# A nanobody on the helices of an aminopeptidase

The surface we are looking at is mostly helical, with greasy side chains in the middle and polar and charged ones around the edge. It belongs to an endoplasmic reticulum aminopeptidase 1-like protein from the fish group Euteleosteomorpha, and may represent just one domain. Our binder is a nanobody. The structures here are computed, not measured, so read every effect on binding as a prediction.

Target: MKTQDLPDVVVSVSKNPHGYQLAWDFLRANWHTMIKKFDLGSSTISYLVTGVTNQYSTREMLDEVRSFFGSLTEETGSEMRCILQAYETIEDNIRWMDKNLPLLQAWLDKRNRRVSHEDL

Starting nanobody: DVQLVESGGGLVQPGGSLRLSCAASGDTSNILMMGWYRQAPGKQRELVATIIIEEFTHYADSVKGRFTISRDNAKNTVYLQMNSLRPEDTAVYYCNAFSKSPSGPVDGYWGQGTLVTVSS

This is the structural model for those sequences.
Amino acid sequence: MKTQDLPDVVVSVSKNPHGYQLAWDFLRANWHTMIKKFDLGSSTISYLVTGVTNQYSTREMLDEVRSFFGSLTEETGSEMRCILQAYETIEDNIRWMDKNLPLLQAWLDKRNRRVSHEDL
Amino acid sequence: DVQLVESGGGLVQPGGSLRLSCAASGDTSNILMMGWYRQAPGKQRELVATIIIEEFTHYADSVKGRFTISRDNAKNTVYLQMNSLRPEDTAVYYCNAFSKSPSGPVDGYWGQGTLVTVSS
């Protein structure tokens, strides 16, 4: 495994429910090192940012993402297009969850009730 | 499947040092990330350190500057060098790994733990 594989590794870990916070914490801790190695404007950095953050769907997670990237300078990424797009993606996910979560929960409750009744 | 075996725990005085080891065996060809967690009596398990390849690390704030994680990819072994130990470092230390088969999900694996006691 080589340094150029690092973004794929971090994104892959972020897909595991136990790993998504670890992947985010790892991105933050190594951000300055990674932008030096892969160049700030590269597709590699864009892939990393998008892959780690695009599943977030809560206000708390949006606030974390905004807090970190908002603390950066323009030279270290605060105004990057992929980061501004990540905010919009998370906001869209929040809106989708607000609209659709009650319907999804009701559907899941029906399935869980059906499985439980079959056992009784 | 990946099996993890920790070693190196023990009793040490405050200010002392210990080195923990974690050997991975089994299907180790696709280990993505390894790390250390700890759990003190009556507390939740908490992150201590993680590493991707031999280079990219993240540490909990409580251990920065005192603990060093390192990895020997050829041996599939991760180490935790613990210096300047304090009574609050007393815990069972667990090794963790994330691994992926080429077409499978990313799975997390845990060792059985090794006890570190820091007491005068």

Numbering runs sequentially along each chain, without an antibody scheme. At the outset, the nanobody's CDR1 loop lies against target Val9, Val13 and Phe26. CDR2 reaches from the target's N-terminus across Phe26 to Lys37, and CDR3 covers Ser12, Val13, Asn16, Gly19 and Leu22. Substitutions are always in the nanobody, and each design is compared with the best so far, the parent.

## 1. Leu32Met + Phe56Gly + Thr57Lys

By the model, this design is far less likely to bind. It has no reliable pose, so we reason from the parent. There, Leu32 touches target Val9 and Val13, Thr57 makes a backbone hydrogen bond to Asn30, and Phe56 rests against Thr3, Leu6, Phe26, Asn30, Thr33 and Lys37. Removing that ring is the obvious suspect, though the substitutions are not separated.

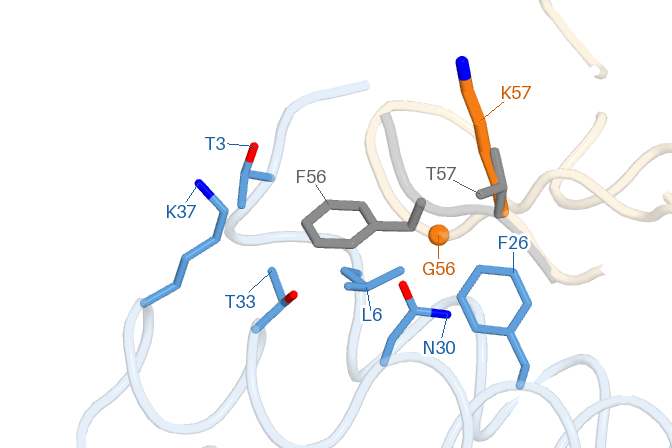
Phe56Gly + Thr57Lys laid onto the parent's pose near target Leu6, Phe26 and Asn30, with old side chains gray, new ones orange and target residues blue. Only one of the repeated predictions is pictured each time, with dashes for its possible hydrogen bonds; the text goes by what most predictions agree on, which may be fewer bonds.

## 2. Ile53Leu + Thr57Val + Ser101Thr

The predicted chance of binding is about the same, and the parent stays. Leu53 keeps the contact with target Met1 and adds Lys2. Val57 still bonds to Asn30, as a backbone interaction needs no side-chain hydroxyl. Neither residue at 101 steadily touches the target.

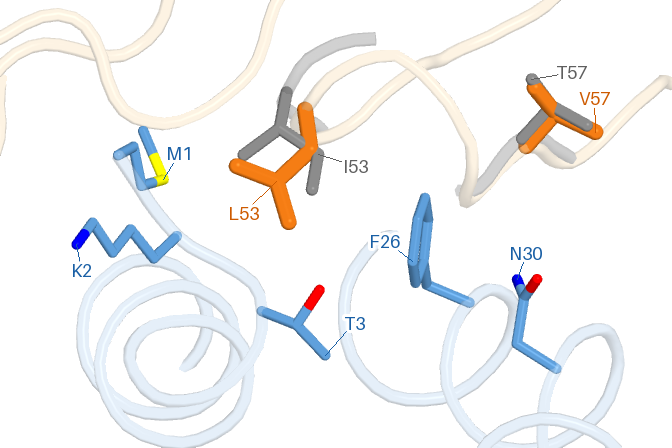
Ile53Leu + Thr57Val near target Met1, Lys2 and Asn30.

## 3. Thr57Ile + Phe98Ala

Binding becomes much less likely in the model, which cannot place this design with confidence. In the parent, CDR3's Phe98 covers target Val13, Asn16, Gly19 and Leu22, a span alanine cannot fill. Since position 57 has just tolerated the similar valine, the missing ring is the likelier cause.

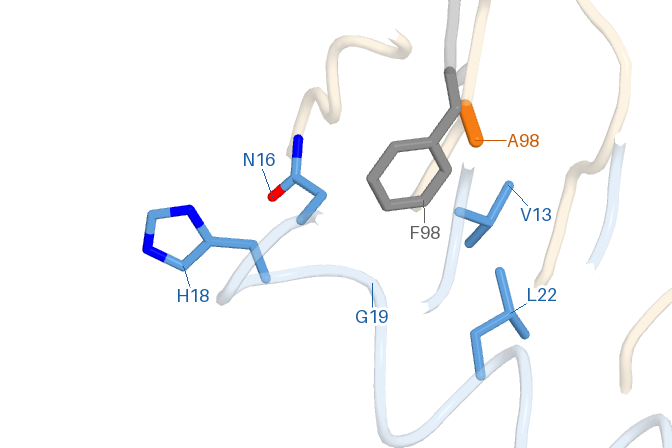
Phe98Ala beside target Val13, Asn16, Gly19 and Leu22.

## 4. Phe98Trp + Lys100Arg

The model rates this design more likely to bind, and it becomes the parent. Tryptophan keeps the phenylalanine's partners and extends to target His18. Lys100 had no steady contact, whereas arginine forms a salt bridge with Asp8 and a hydrogen bond to Ser12. Nearby, the nanobody's Leu32 and Met33 lose Val13, while Val106 gains it and Met33 reaches Leu22. Either substitution, or both, could explain the gain.

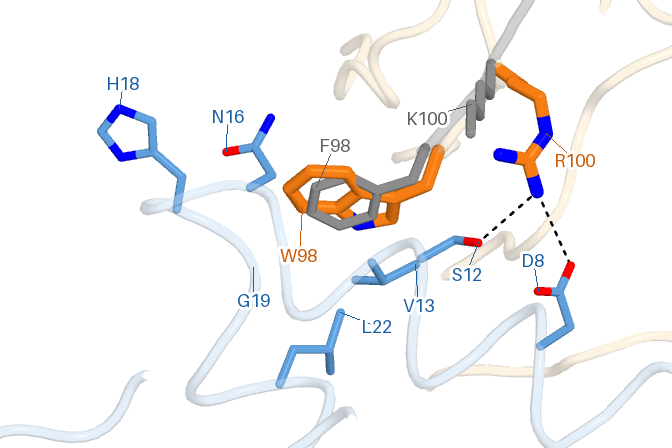
Phe98Trp + Lys100Arg with target Asp8, Ser12, Val13, His18 and Leu22.

## 5. Phe56Tyr

Adding this hydroxyl leaves the nanobody less likely to bind, by the model. Tyrosine hydrogen-bonds to target Thr3 and stays against Leu6 and Phe26, but gives up Thr33 and Lys37. The new bond apparently does not repay the lost packing, and we keep phenylalanine.

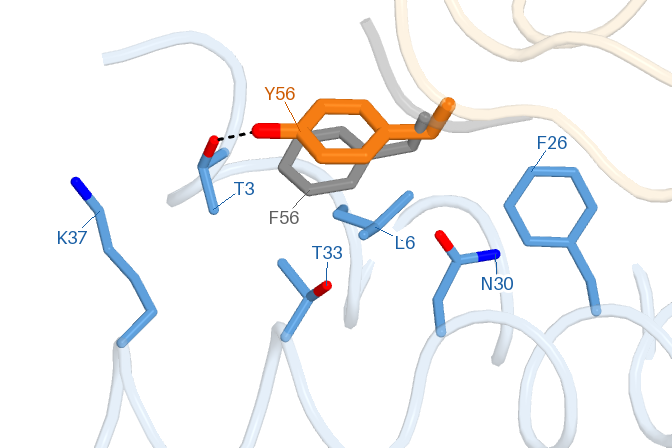
Phe56Tyr among target Thr3, Leu6, Phe26, Thr33 and Lys37.

## 6. Trp98His

The modelled likelihood of binding drops sharply, and no dependable pose emerges. Histidine is aromatic, but smaller and more polar than tryptophan. It probably covers the patch from target Val13 to Leu22 poorly, so a ring alone seems insufficient.

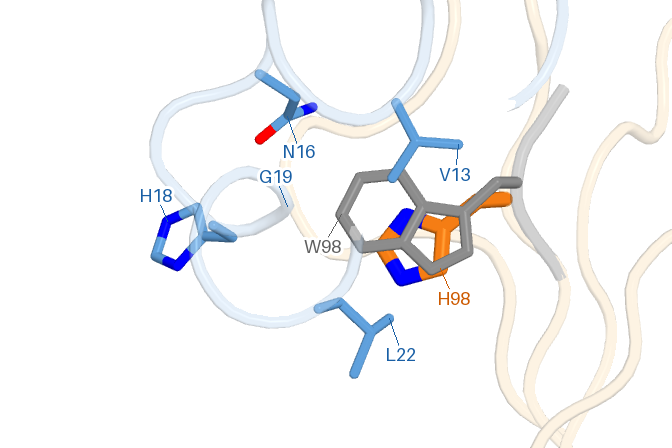
Trp98His beside target Val13, Asn16, His18, Gly19 and Leu22.

## 7. Leu32Phe + Val106Ser

This pair is predicted to be less likely to bind, so the parent remains. Phe32 adds target Met1 and Val13 to the leucine's Val9 contact. Ser106 keeps the backbone bond to Asn16 and hydrogen-bonds to Ser12, but loses Val13. Elsewhere, the nanobody's Met33 shifts from Phe26 to Val13, His58 leaves Phe26, and Ile52 leaves Val9. The new contacts may come at the expense of central packing.

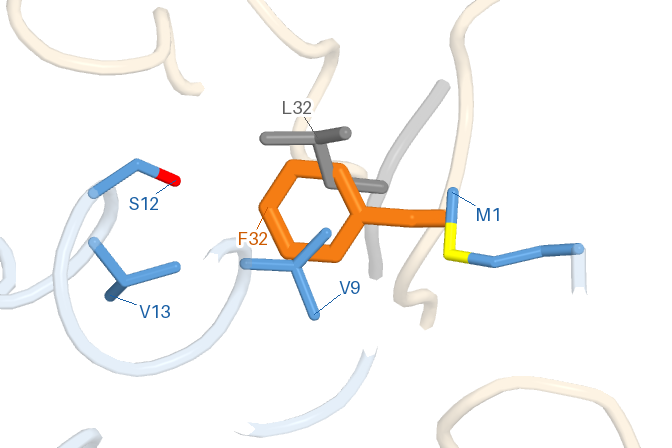
Leu32Phe near target Met1, Val9, Ser12 and Val13.

## 8. Phe56Ile + Asp107Glu

Here the model finds binding far less likely and offers no trustworthy pose. Asp107 only grazes target Asn16 in the parent, so suspicion falls on position 56. Isoleucine is hydrophobic, but its branched shape may be unable to replace a flat ring spanning Leu6, Phe26 and Thr33.

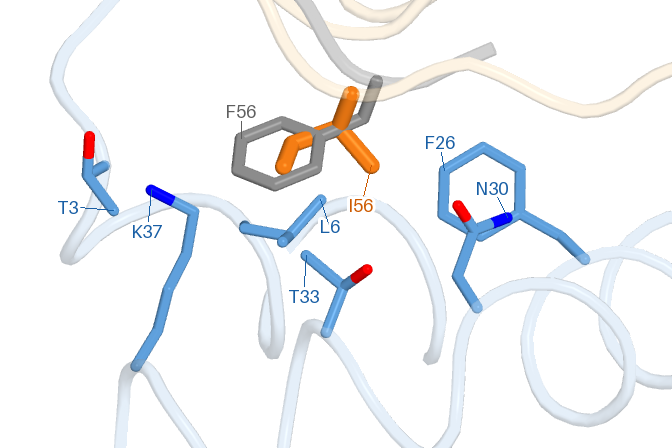
Phe56Ile among target Leu6, Phe26, Thr33 and Lys37.

## 9. Ile52Phe + Ile53Asn + His58Val

With these CDR2 substitutions, the design is more likely to bind, by the model, and we carry all three forward. Phe52 keeps target Leu6, Val9 and Phe26 and adds Met1. Asn53 replaces packing against Met1 with a hydrogen bond to its backbone. Val58 holds Asp25 and Phe26 but not Ala29, and the nanobody's Met33 gains Val9. Fuller coverage of the greasy center is a plausible reason, though no substitution is isolated.

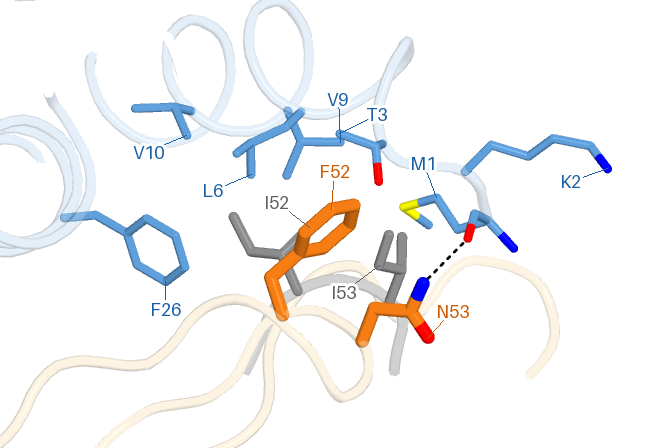
Ile52Phe + Ile53Asn near target Met1, Leu6, Val9 and Phe26.

## 10. Phe52Ile + Asn53Asp + Trp98Phe

The computed result is a design less likely to bind, and it is set aside. Ile52 and Phe98 touch the same target residues as their larger predecessors, though perhaps less fully. Asp53 touches Met1 without the hydrogen bond. In CDR1, Leu32 loses Met1, and Met33 trades Val9 and Phe26 for Val13. We cannot divide the blame among the three.

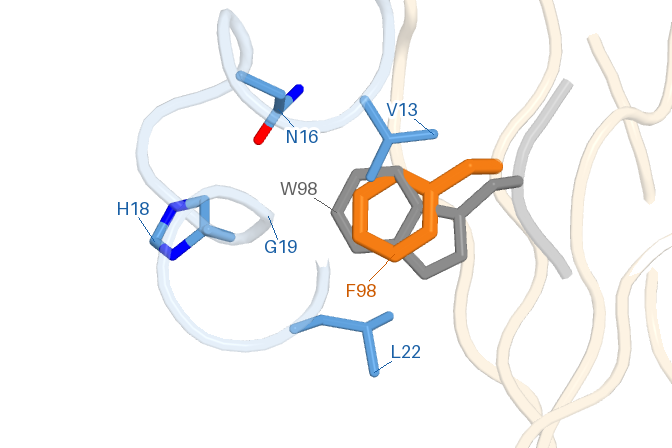
Trp98Phe beside target Val13, Asn16, His18, Gly19 and Leu22.

## 11. Gly108Ser

Serine here makes binding more likely in the model, giving us a new parent. Neither residue steadily touches the target. Elsewhere, Phe52 gains target Lys2 and Phe56 gains Met34, while Asn53 loses its hydrogen bond. Serine might restrain CDR3, but the contacts do not really explain the result.

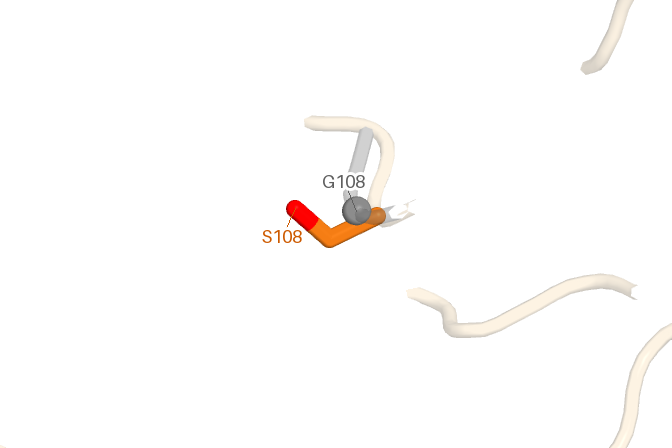
Gly108Ser, with no target residue close enough to be drawn.

## 12. Val106Asn

By the model, this single substitution makes binding far less likely. Asparagine keeps the backbone bond to target Asn16 and swaps packing on Ser12 for a hydrogen bond. Meanwhile, Arg100 loses both Asp8 and Ser12, and Phe52 loses Lys2. Asparagine may be competing with the arginine for Ser12, so valine stays.

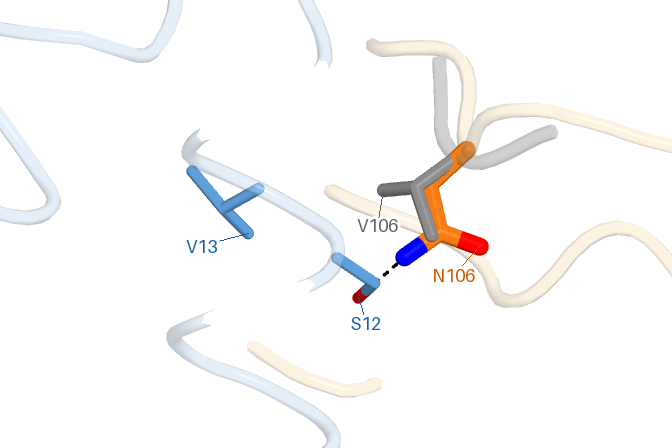
Val106Asn next to target Ser12 and Val13.

## 13. Leu32Trp + Thr57Tyr

These larger residues leave the predicted likelihood of binding essentially unchanged, and neither is kept. Trp32 adds target Met1 and Ser12 to the Val9 contact, while Tyr57 preserves the backbone bond to Asn30. Touching more of the target does not automatically help.

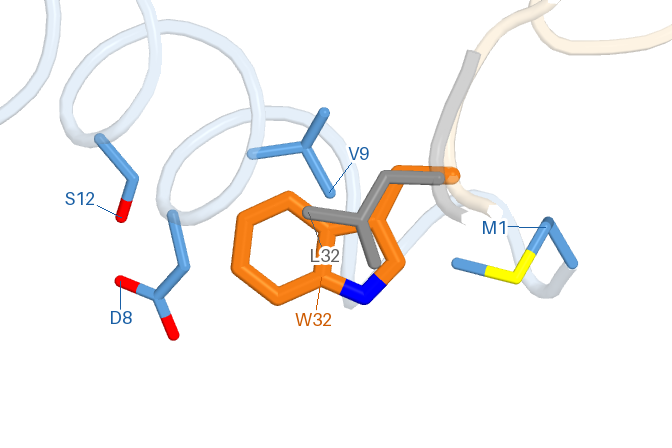
Leu32Trp near target Met1, Asp8, Val9 and Ser12.

## 14. Thr50Ile

The model finds this design about as likely to bind as the parent, which we retain. Isoleucine sits against target Leu22 and Phe26 just as threonine does, while the nanobody's Met33 loses Val9. Either small branched side chain seems to fit.

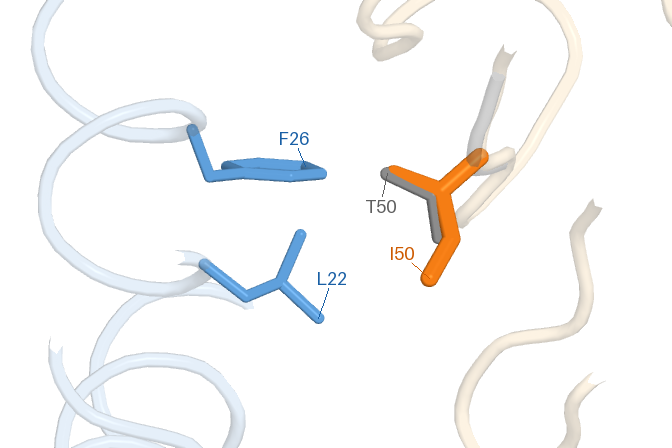
Thr50Ile against target Leu22 and Phe26.

## 15. Thr50Trp + Phe52Leu

Binding is less likely with this pair, by the model, and the parent stands. Trp50 keeps target Leu22 but loses Phe26, and Leu52 no longer reaches Lys2 or Asp5. The nanobody's Glu55 loses its hydrogen bond to Thr3, although it and Phe56 now lean on Lys37. Crowding at 50, lost reach at 52, or both may be responsible.

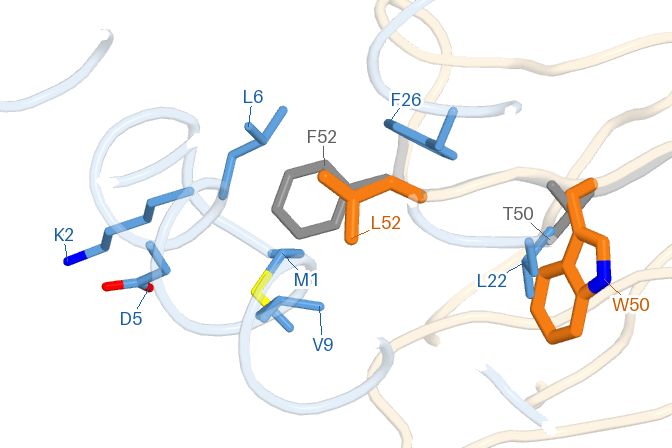
Thr50Trp + Phe52Leu near target Lys2, Asp5, Leu6, Leu22 and Phe26.

## 16. Trp98Met + Asp107Thr

The prediction is a design less likely to bind, so neither substitution is kept. Of the tryptophan's partners, methionine retains only target Val13, while Thr107 brushes Asn16 as aspartate did. The nanobody's Val106 gains Val13, and Glu55 loses its bond to Thr3. A slender chain probably covers this broad patch too thinly.

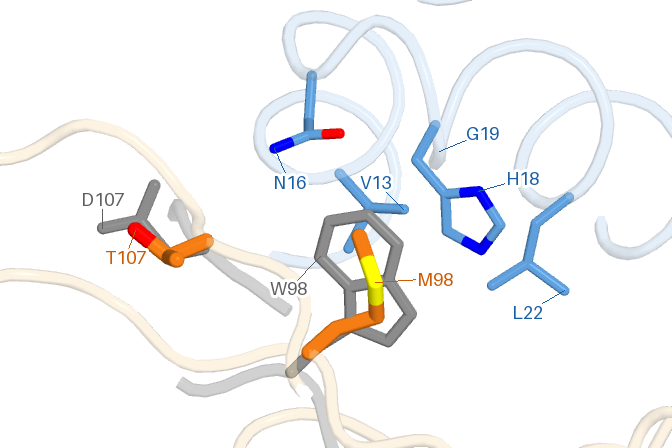
Trp98Met + Asp107Thr near target Val13, Asn16, His18, Gly19 and Leu22.

## What this target wants

The best overall is design 11, carrying Ile52Phe + Ile53Asn + His58Val + Phe98Trp + Lys100Arg + Gly108Ser. By the model, it is far more likely to bind than the starting nanobody, though its interface is only moderately confident.

Final nanobody: DVQLVESGGGLVQPGGSLRLSCAASGDTSNILMMGWYRQAPGKQRELVATIFNEEFTVYADSVKGRFTISRDNAKNTVYLQMNSLRPEDTAVYYCNAWSRSPSGPVDSYWGQGTLVTVSS

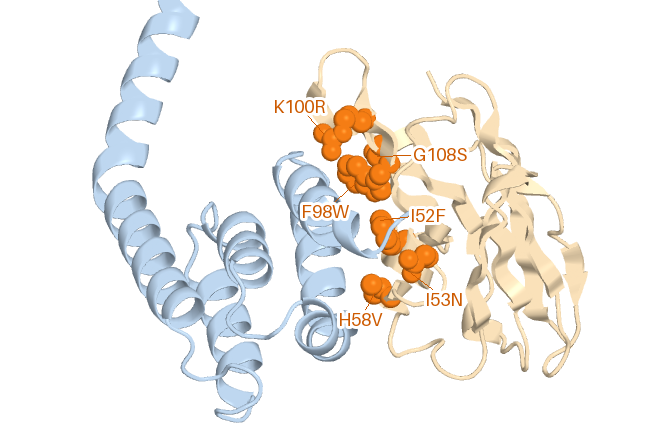
The whole final complex, target pale blue and nanobody pale orange, with side chains that differ from the start as orange spheres.

The predictions favor broad aromatic side chains at three nanobody positions. Phe56 and Phe52 share target Leu6 and Phe26, while Trp98 covers Val13, Leu22 and the residues around His18. The case for phenylalanine at 52 rests on combined substitutions. Modest side chains at 33, 47, 50 and 58 complete the packing around Leu22 and Phe26.

At the edges, the favored design pairs Arg100 with target Asp8 and Ser12, and Glu55 with Thr3 and Lys37. Nanobody positions 57 and 106 make backbone bonds to Asn30 and Asn16. Position 57 accepts varied side chains, whereas 106 does best with nonpolar valine among those tried. Serine is preferred to glycine at 108, for reasons that remain unclear.

The predictions argue against shrinking the aromatic anchors, adding a hydroxyl at 56, or putting a polar side chain at 106. On this surface, a new hydrogen bond appears to be a poor trade when it costs established contacts.